Side-chain swaps in an antibody Fv against a phage-related protein

The target, a phage-related protein from Bacillota: MYKIKYYAKNNKSPVIEFIKKQSAKEKAKILREIELLEEFGLFLGMPHLKKLKGYDDLWELRIKHSSNIFRVFFLNYQDGIFVLLHIFKKKSNKTPQREIDIALNRLNSIK

The starting Fv, with VH and VL each numbered sequentially: VH: EVQLVQSGAEVKKPGASVKVSCKASGYTETTPFAHWVRQAPGQGLEWIGYIITKKGEATYRRKFQGRVTMTADTSTSTVYMELSSLRSEDTAVYYCARPSKNIAGFSYWGQGTLVTVSS VL: DVQVTQSPSSLSASVGDRVTITCRSSQSLDDDDDDEFFSWYLHKPGKAPQLLIYEASKRASGVPDRFSGSGSGTDFTLTISSLQPEDFATYYCQQHYDDIATFGQGTKVEIK

Structure prediction before any mutation:
């Protein structure tokens, strides 16, 4: 239904590399949520995804497994194409601006 | 306007099964998740589980695991909940409920289906 | 499993009174950036439940501003600033955790 593309530079995607480093159960949960995004797009809805305030094109996919919290920043590029820009494991209640800046830099490099 | 319309009241004997339906209409801005909630007489609301409608995959509260089955028919925009091995304590009003895509809470509710289990 | 304890179980109040209902969760479910997955519902006999508050403090569409929600972590509060005759109902809190929903036991609000 929808298409998932991974941000890549020099044939290497930082999102894919991050996922590979996770435990088998965490990897499975992360890939499952990406699969749901691929199938349902933005109709996946809260609590699974959220549009970031102040950014028209930037979204987050919200992933929980046990006590671990992951976020995937993605771009709603055009016509059912989502580009996964950045993934990180949350270590506090607030998303560090550094993580948002990484996603924004990657977003701007695609435009 | 979104409407969730449920099947009518049912009277069942202990040990039987019941299948409640919930049809969505006017439904243009919802998530793929459909939830079921019940309320027994004099009791509070009790969450039963949800189904991902287009995938047919369901998650049940542990208490109901093994007795509840949820299914979906996407061609008719209808979800079903079947509860087997009925007991008198399963007498309740059963609701289907759905979040909207922008709100995690249950924005849309069916009118409820009374299921009475009596000998 | 997350448990949600709601109090009081019932209360009686007059039109115009300020009413406060509390819920306590057995686990803190704070998410980042104020994304509390905690909701409040109004339920009248013979009717479907009605969503009042979502994300702990946001009013659902069409809900009067006399209803307000607050709280974070494990403690959440619904306040009705000036009780109206139509507010006679049972109120439920609800917490989501990893897509599992848990309701409080309910608070029946009766008008004197």
């Amino acid at each position: 239904m929808y298409k998932i593309k991974y941000y890549a530079k020099n044939n290497k995607s930082p999102v894919i590399e991050f996922i590979k480093k996770q435990s088998a159960k965490e990897k499975a949960k992360i890939l499952r949520e990406i699969e749901l995004l691929e199938e349902f797009g933005l109709f996946l809805g809260m609590p699974h995804l959220k549009k970031l305030k102040g950014y028209d094109d930037l979204w987050e996919l919200r992933i929980k497994h046990s006590s671990n919290i992951f976020r995937v920043f993605f771009l709603n590029y055009q016509d059912g194409i989502f580009v996964l820009l950045h993934i990180f494991k949350k270590k506090s209640n607030k998303t560090p601006q550094r993580e948002i800046d990484i996603a924004l830099n990657r977003l701007n490099s695609i435009k | 306007e979104v409407q969730l319309v449920q099947s009518g009241a049912e009277v069942k004997k202990p040990g039987a099964s019941v299948k409640v339906s919930c049809k969505a209409s006017g439904y243009t801005e919802t998530t793929p998740f459909a939830h079921w909630v019940r309320q027994a007489p004099g009791q509070g609301l009790e969450w039963i589980g949800y189904i991902i409608t287009k995938k047919g995959e369901a998650t049940y509260r542990r208490k109901f695991q093994g007795r509840v089955t949820m299914t979906a028919d996407t061609s008719t925009s209808t979800v079903y909940m079947e509860l087997s091995s009925l007991r008198s304590e399963d007498t309740a009003v059963y609701y289907c409920a759905r979040p909207s895509k922008n709100i995690a809470g249950f924005s849309y509710w069916g009118q409820g289906t009374l299921v009475t289990v009596s000998s | 499993d997350v448990q949600v304890t709601q109090s009081p179980s019932s209360l009686s109040a007059s039109v115009g009174d300020r009413v406060t209902i509390t819920c306590r969760s057995s686990q803190s479910l704070d998410d980042d950036d104020d994304d509390e997955f905690f909701s409040w519902y109004l339920h009248k006999p013979g009717k479907a439940p009605q969503l009042l508050i979502y994300e702990a403090s946001k009013r659902a569409s069409g809900v009067p501003d006399r209803f307000s929600g607050s709280g974070s972590g494990t403690d959440f509060t619904l306040t009705i600033s000036s009780l109206q005759p139509e507010d006679f109902a049972t109120y439920y809190c609800q917490q989501h955790y990893d897509d599992i929903a848990t309701f409080g036991q309910g608070t029946k609000v009766e008008i004197k």

All structures and effects described here are computed predictions, and no binding has been measured.

1. VH I52W + VL D35E + VL F37V + VL E55M is expected to hurt binding. In the starting design, VH I52 in CDR-H2 rests on target L36 and F40, and VL F37 in CDR-L1 lies against target M46, P47 and R62. Enlarging one hydrophobic side chain while shrinking the other may spoil both fits, but the mutant cannot be placed reliably.

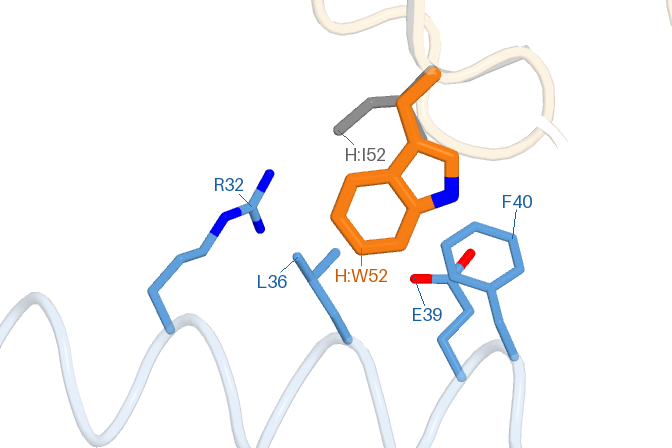
VH I52W, overlaid on the earlier pose, with the old side chain gray, the new one orange, and target R32, L36, E39 and F40 blue. Each close-up shows one of several predicted models, with close polar atoms joined by dashes; the description keeps to bonds found in a majority of the models.

2. With VH E57Q + VH K101N + VL D33N + VL D99N, computed binding goes down. Every swap removes a charge. Losing the salt bridge from VH E57 to target R32 may outweigh any relief of repulsion between VL D99 and target E33, though the new contacts are uncertain.

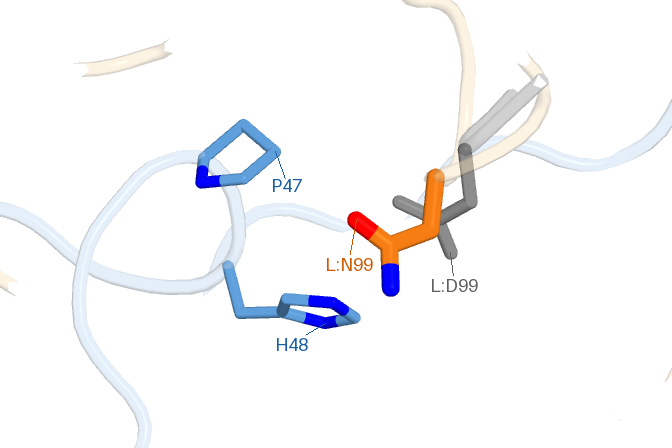
VL D99N with target P47 and H48.

3. VH P32Y + VL D35E is predicted to diminish binding. VH P32 in CDR-H1 sits against target F40, while VL D35 has no steady partner. Tyrosine might crowd the site or reshape the loop, but there is no dependable pose to check.

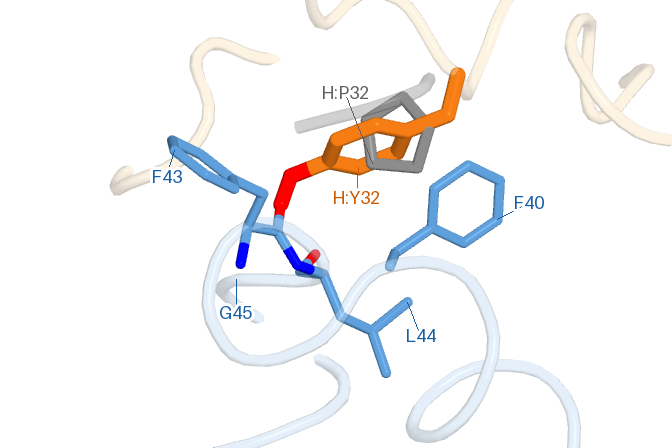
VH P32Y with target F40, F43, L44 and G45.

4. The modelled interaction gets weaker with VH T30H + VH I52L + VH K101R + VL Y97W. Only VH I52 has substantial contacts beforehand, so leucine's different branching may fit target L36 and F40 less well. The mutant's position is unresolved, leaving the cause open.

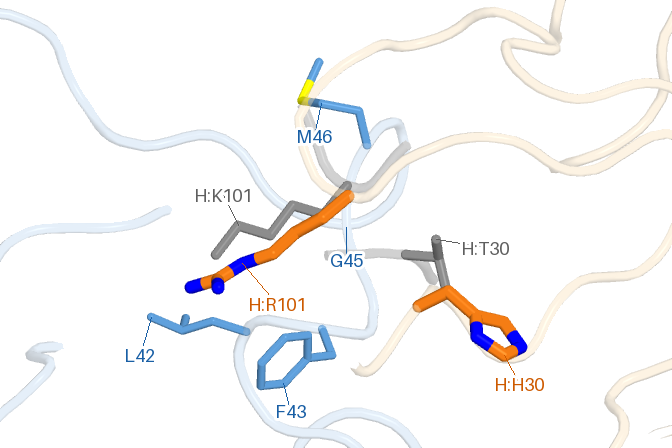
VH K101R + VH T30H with target L42, F43, G45 and M46.

5. VH F33Y + VH K101G + VH N102F + VL F37W is expected to hurt. It enlarges the rings of VH F33, which meets target L44 and H48, and VL F37, while glycine may loosen CDR-H3. No trustworthy pose separates these possibilities.

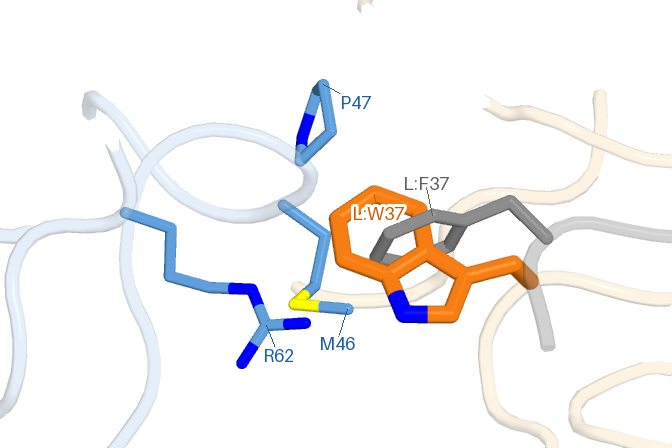
VL F37W with target M46, P47 and R62.

6. Computed binding goes down for VH F33V + VL D35L. Valine may be too short to cover target L44 and H48 as VH F33 does, although the new geometry is uncertain. The starting design remains the current lead.

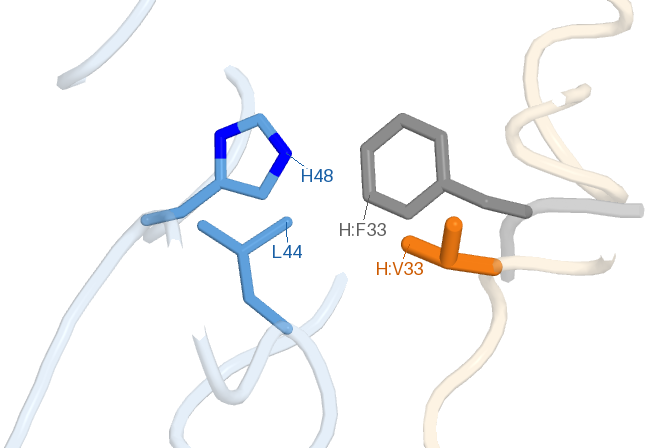
VH F33V with target L44 and H48.

7. VH K101V + VL D32Y + VL H96Y + VL D98M is predicted to boost binding greatly and becomes the current lead. In CDR-H3, where lysine only grazes the target, VH V101 packs against target F43 and forms a backbone-to-backbone hydrogen bond with target M46. VL D32Y gives up a salt bridge to target R62, but escapes the like charge of target E60 and lies against target I69 and R71. In CDR-L3, VL Y96 gains contact with target P47, while VL M98 stays peripheral. Added nonpolar packing plausibly explains the gain, though no swap can be credited alone.

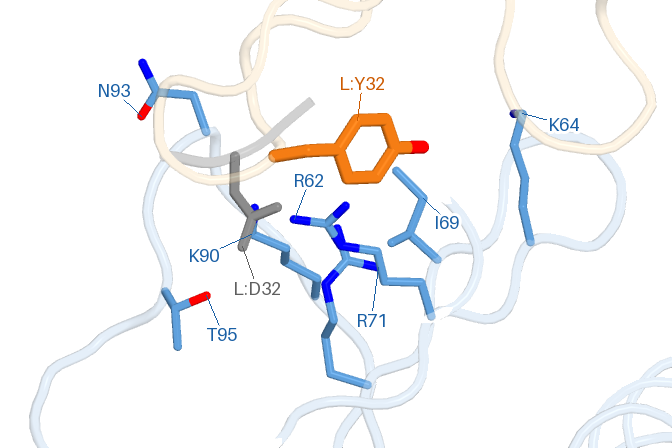
VL D32Y with target R62, K64, I69, R71, K90, N93 and T95.

8. With VH I52F + VL F37Q, the modelled interaction gets much weaker. In the current lead, VH I52 touches target F40, and VL F37 covers target M46 and P47. No reliable pose emerges, but a ring may be too bulky at the first site and an amide too polar at the second.

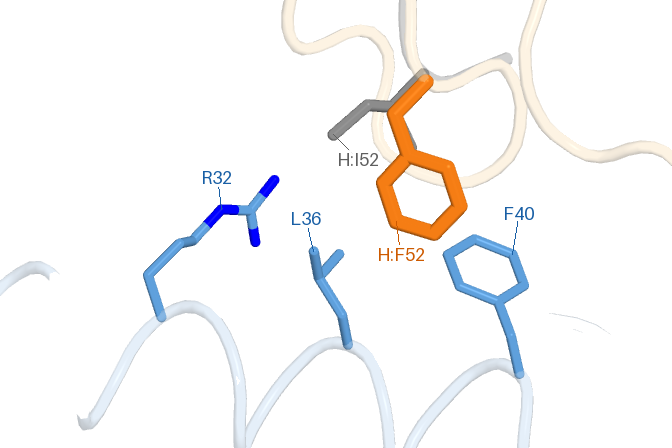
VH I52F, overlaid on the earlier pose, with target R32, L36 and F40.

9. Computed binding goes down sharply with VH E57L + VH I103M + VL Y32F + VL D35E. VH L57 loses the salt bridge to target R32. VL D35 pairs with target K50 and R62 in the current lead, whereas the longer glutamate only brushes K50. VL F32 keeps target I69 but trades target R71 for K90, S92 and N93, and VH M103 finds no steady partner. The lost charge pairs are a likely cause.

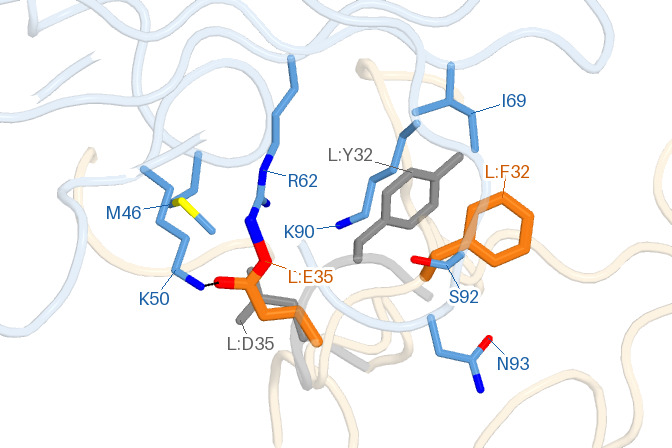
VL Y32F + VL D35E with target M46, K50, R62, I69, K90, S92 and N93.

10. VH P32S + VL Y32F + VL Y96F + VL I100F is expected to hurt badly. It removes the proline lying on target F40 and L44, and strips the hydroxyls from tyrosines that meet target I69, R71 and P47. The resulting complex is too uncertain to show which loss matters.

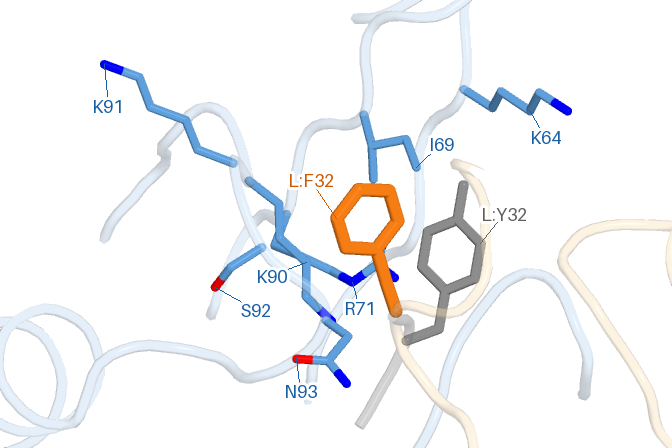
VL Y32F with target I69, R71, K90 and nearby residues.

11. With VH K55R + VL A101P, the modelled interaction gets much stronger, and this mutant becomes the current lead. VH R55 in CDR-H2 keeps lysine's salt bridges to target E35 and E39, adds packing against target L36, and no longer sits close to the like charge of target R32. Arginine's broad, flat charged group seems suited to this acidic and hydrophobic helix face. VL P101 makes no steady contact but might stiffen CDR-L3, so either swap could contribute. Elsewhere, VL Y32 leaves target I69 for target L52, and VL D35 loses its bridge to target R62.

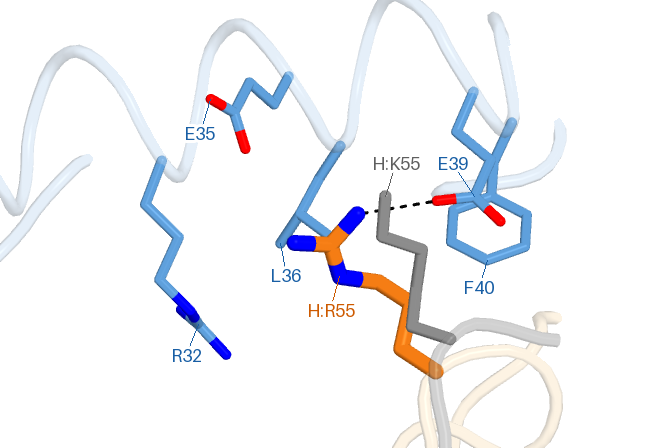
VH K55R with target R32, E35, L36, E39 and F40.

12. VH T31S + VL Y32G + VL E36N + VL Y97L is predicted to diminish binding. In the current lead, VL Y32 nestles among target K50, L52, T95 and I100 and hydrogen-bonds to target E60, all of which glycine forfeits. VL N36 drops salt bridges to target K50 and K53, VL L97 loses hydrogen bonds to target R71 and K90, and VH S31 releases target L44. Any of these losses could be responsible.

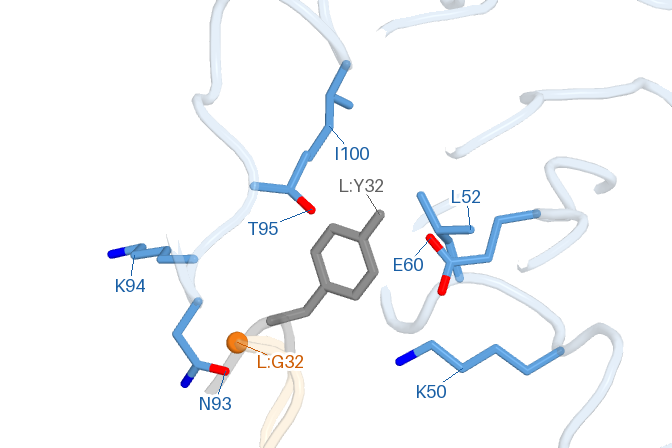
VL Y32G with target K50, L52, E60, N93, K94, T95 and I100.

13. For VH R55S + VL Y97R, computed binding goes down steeply. Short, neutral serine loses the bridges to target E35 and E39 and the adjoining packing. VL R97 retains a backbone hydrogen bond to target R62 but loses tyrosine's bonds to target R71 and K90, whose positive charges probably disfavor arginine.

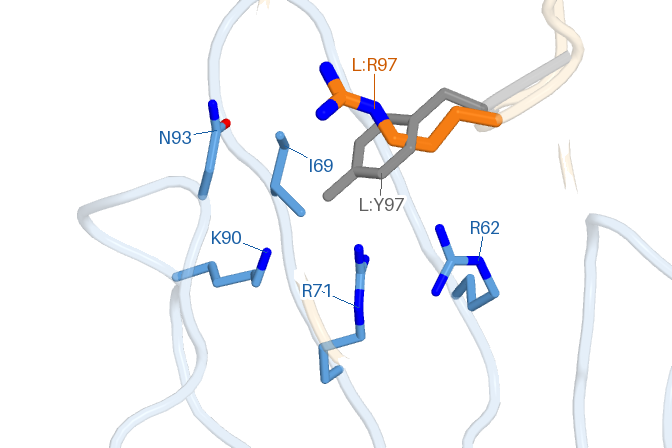
VL Y97R with target R62, I69, R71, K90 and N93.

14. VH R55D + VL D31S + VL Y32F + VL Y96T is expected to hurt severely. The pose shifts, and VH D55 pairs with target R32 but faces the like charge of target E39. VL S31 loses aspartate's bridges to target R62, R71 and K90, VL F32 loses the hydrogen bond to target E60, and VL T96 only skims target P47. Charge matching appears to suffer on both chains.

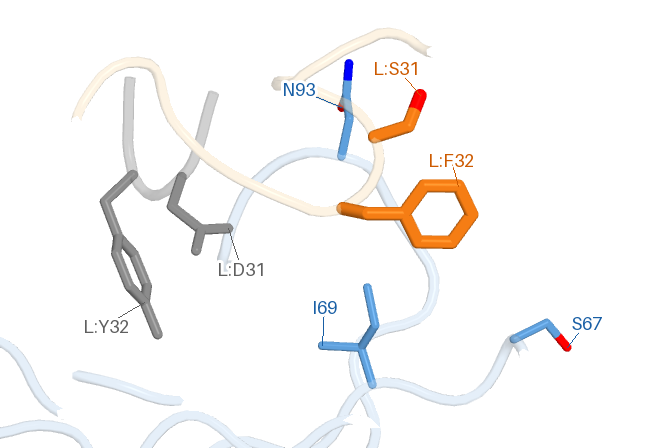
VL Y32F + VL D31S, with the old binder overlaid on the new pose, beside target S67, I69 and N93.

15. The modelled interaction gets far weaker with VH I52T + VH R55Y + VL D31N + VL F37Y. VH Y55 hydrogen-bonds to target E35, but neither it nor VL N31 preserves the former salt bridges, a likely cost. VH T52 loses target F40, while VL Y37 keeps phenylalanine's partners. The Fv also shifts, and the backbone bond from VH V101 to target M46 disappears.

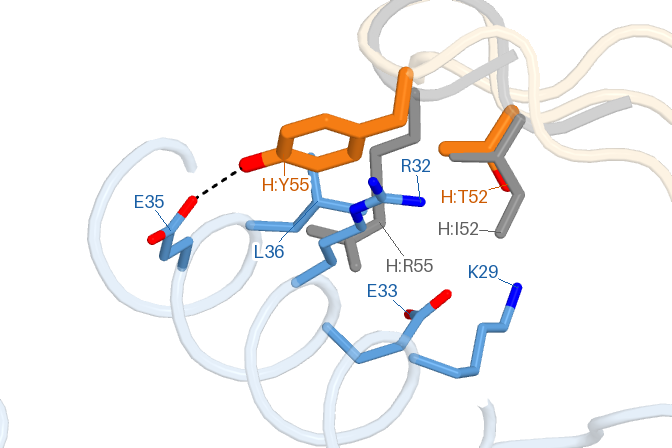
VH R55Y + VH I52T, with the old binder overlaid on the new pose, beside target K29, R32, E33, E35 and L36.

16. VH K54V + VH I103Y is predicted to diminish binding. Local contacts do not explain this, since VH V54 still meets target F40 and VH Y103 still grazes target M46. The effect may be indirect: VH A104 loses target M46, VL S28 loses target N93, and VL Y32 no longer hydrogen-bonds to target E60.

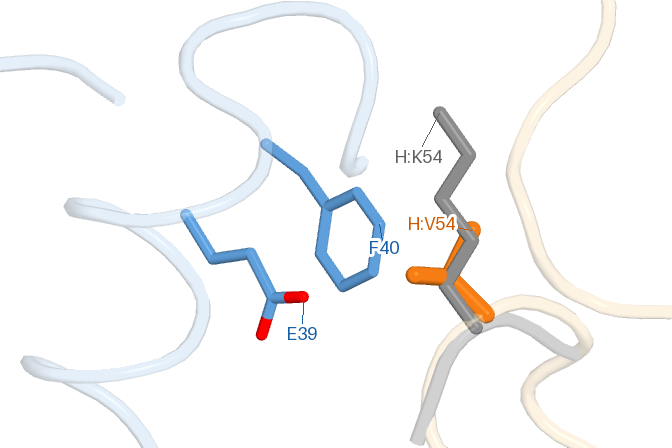
VH K54V with target E39 and F40.

The best design is mutant 11, with far stronger predicted binding than the start. It carries VH K55R + VH K101V + VL D32Y + VL H96Y + VL D98M + VL A101P.

Its sequence: VH: EVQLVQSGAEVKKPGASVKVSCKASGYTETTPFAHWVRQAPGQGLEWIGYIITKRGEATYRRKFQGRVTMTADTSTSTVYMELSSLRSEDTAVYYCARPSVNIAGFSYWGQGTLVTVSS VL: DVQVTQSPSSLSASVGDRVTITCRSSQSLDDYDDDEFFSWYLHKPGKAPQLLIYEASKRASGVPDRFSGSGSGTDFTLTISSLQPEDFATYYCQQYYMDIPTFGQGTKVEIK

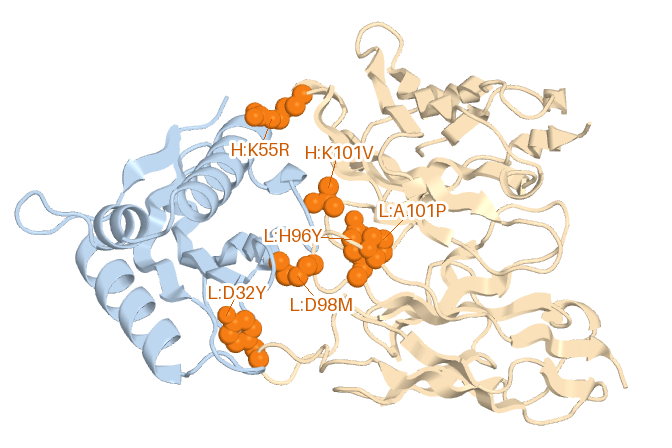
The final complex, with the target pale blue, the binder pale orange, and side chains that differ from the start as orange spheres.

Along the target's helical face, the predictions favor hydrophobic packing flanked by matched charges. This means arginine at VH 55 for target E35 and E39, glutamate at VH 57 for target R32, and isoleucine at VH 52 and proline at VH 32 against target F40. The neighboring target stretch from F43 to H48 suits a compact valine at VH 101 and the rings of VH F33, VL F37 and VL Y96.

On the target's basic surface, the predictions favor acids at VL 31, facing target R62, R71 and K90, and at VL 36, facing target K50 and K53. Tyrosines at VL 32 and VL 97 supply hydrogen bonds there.

The predictions disfavor removing these salt bridges, stripping the tyrosine hydroxyls, or replacing VH I52, VH F33 or VL F37 with larger or smaller side chains. Because every mutant combines swaps, each single-position preference remains an inference.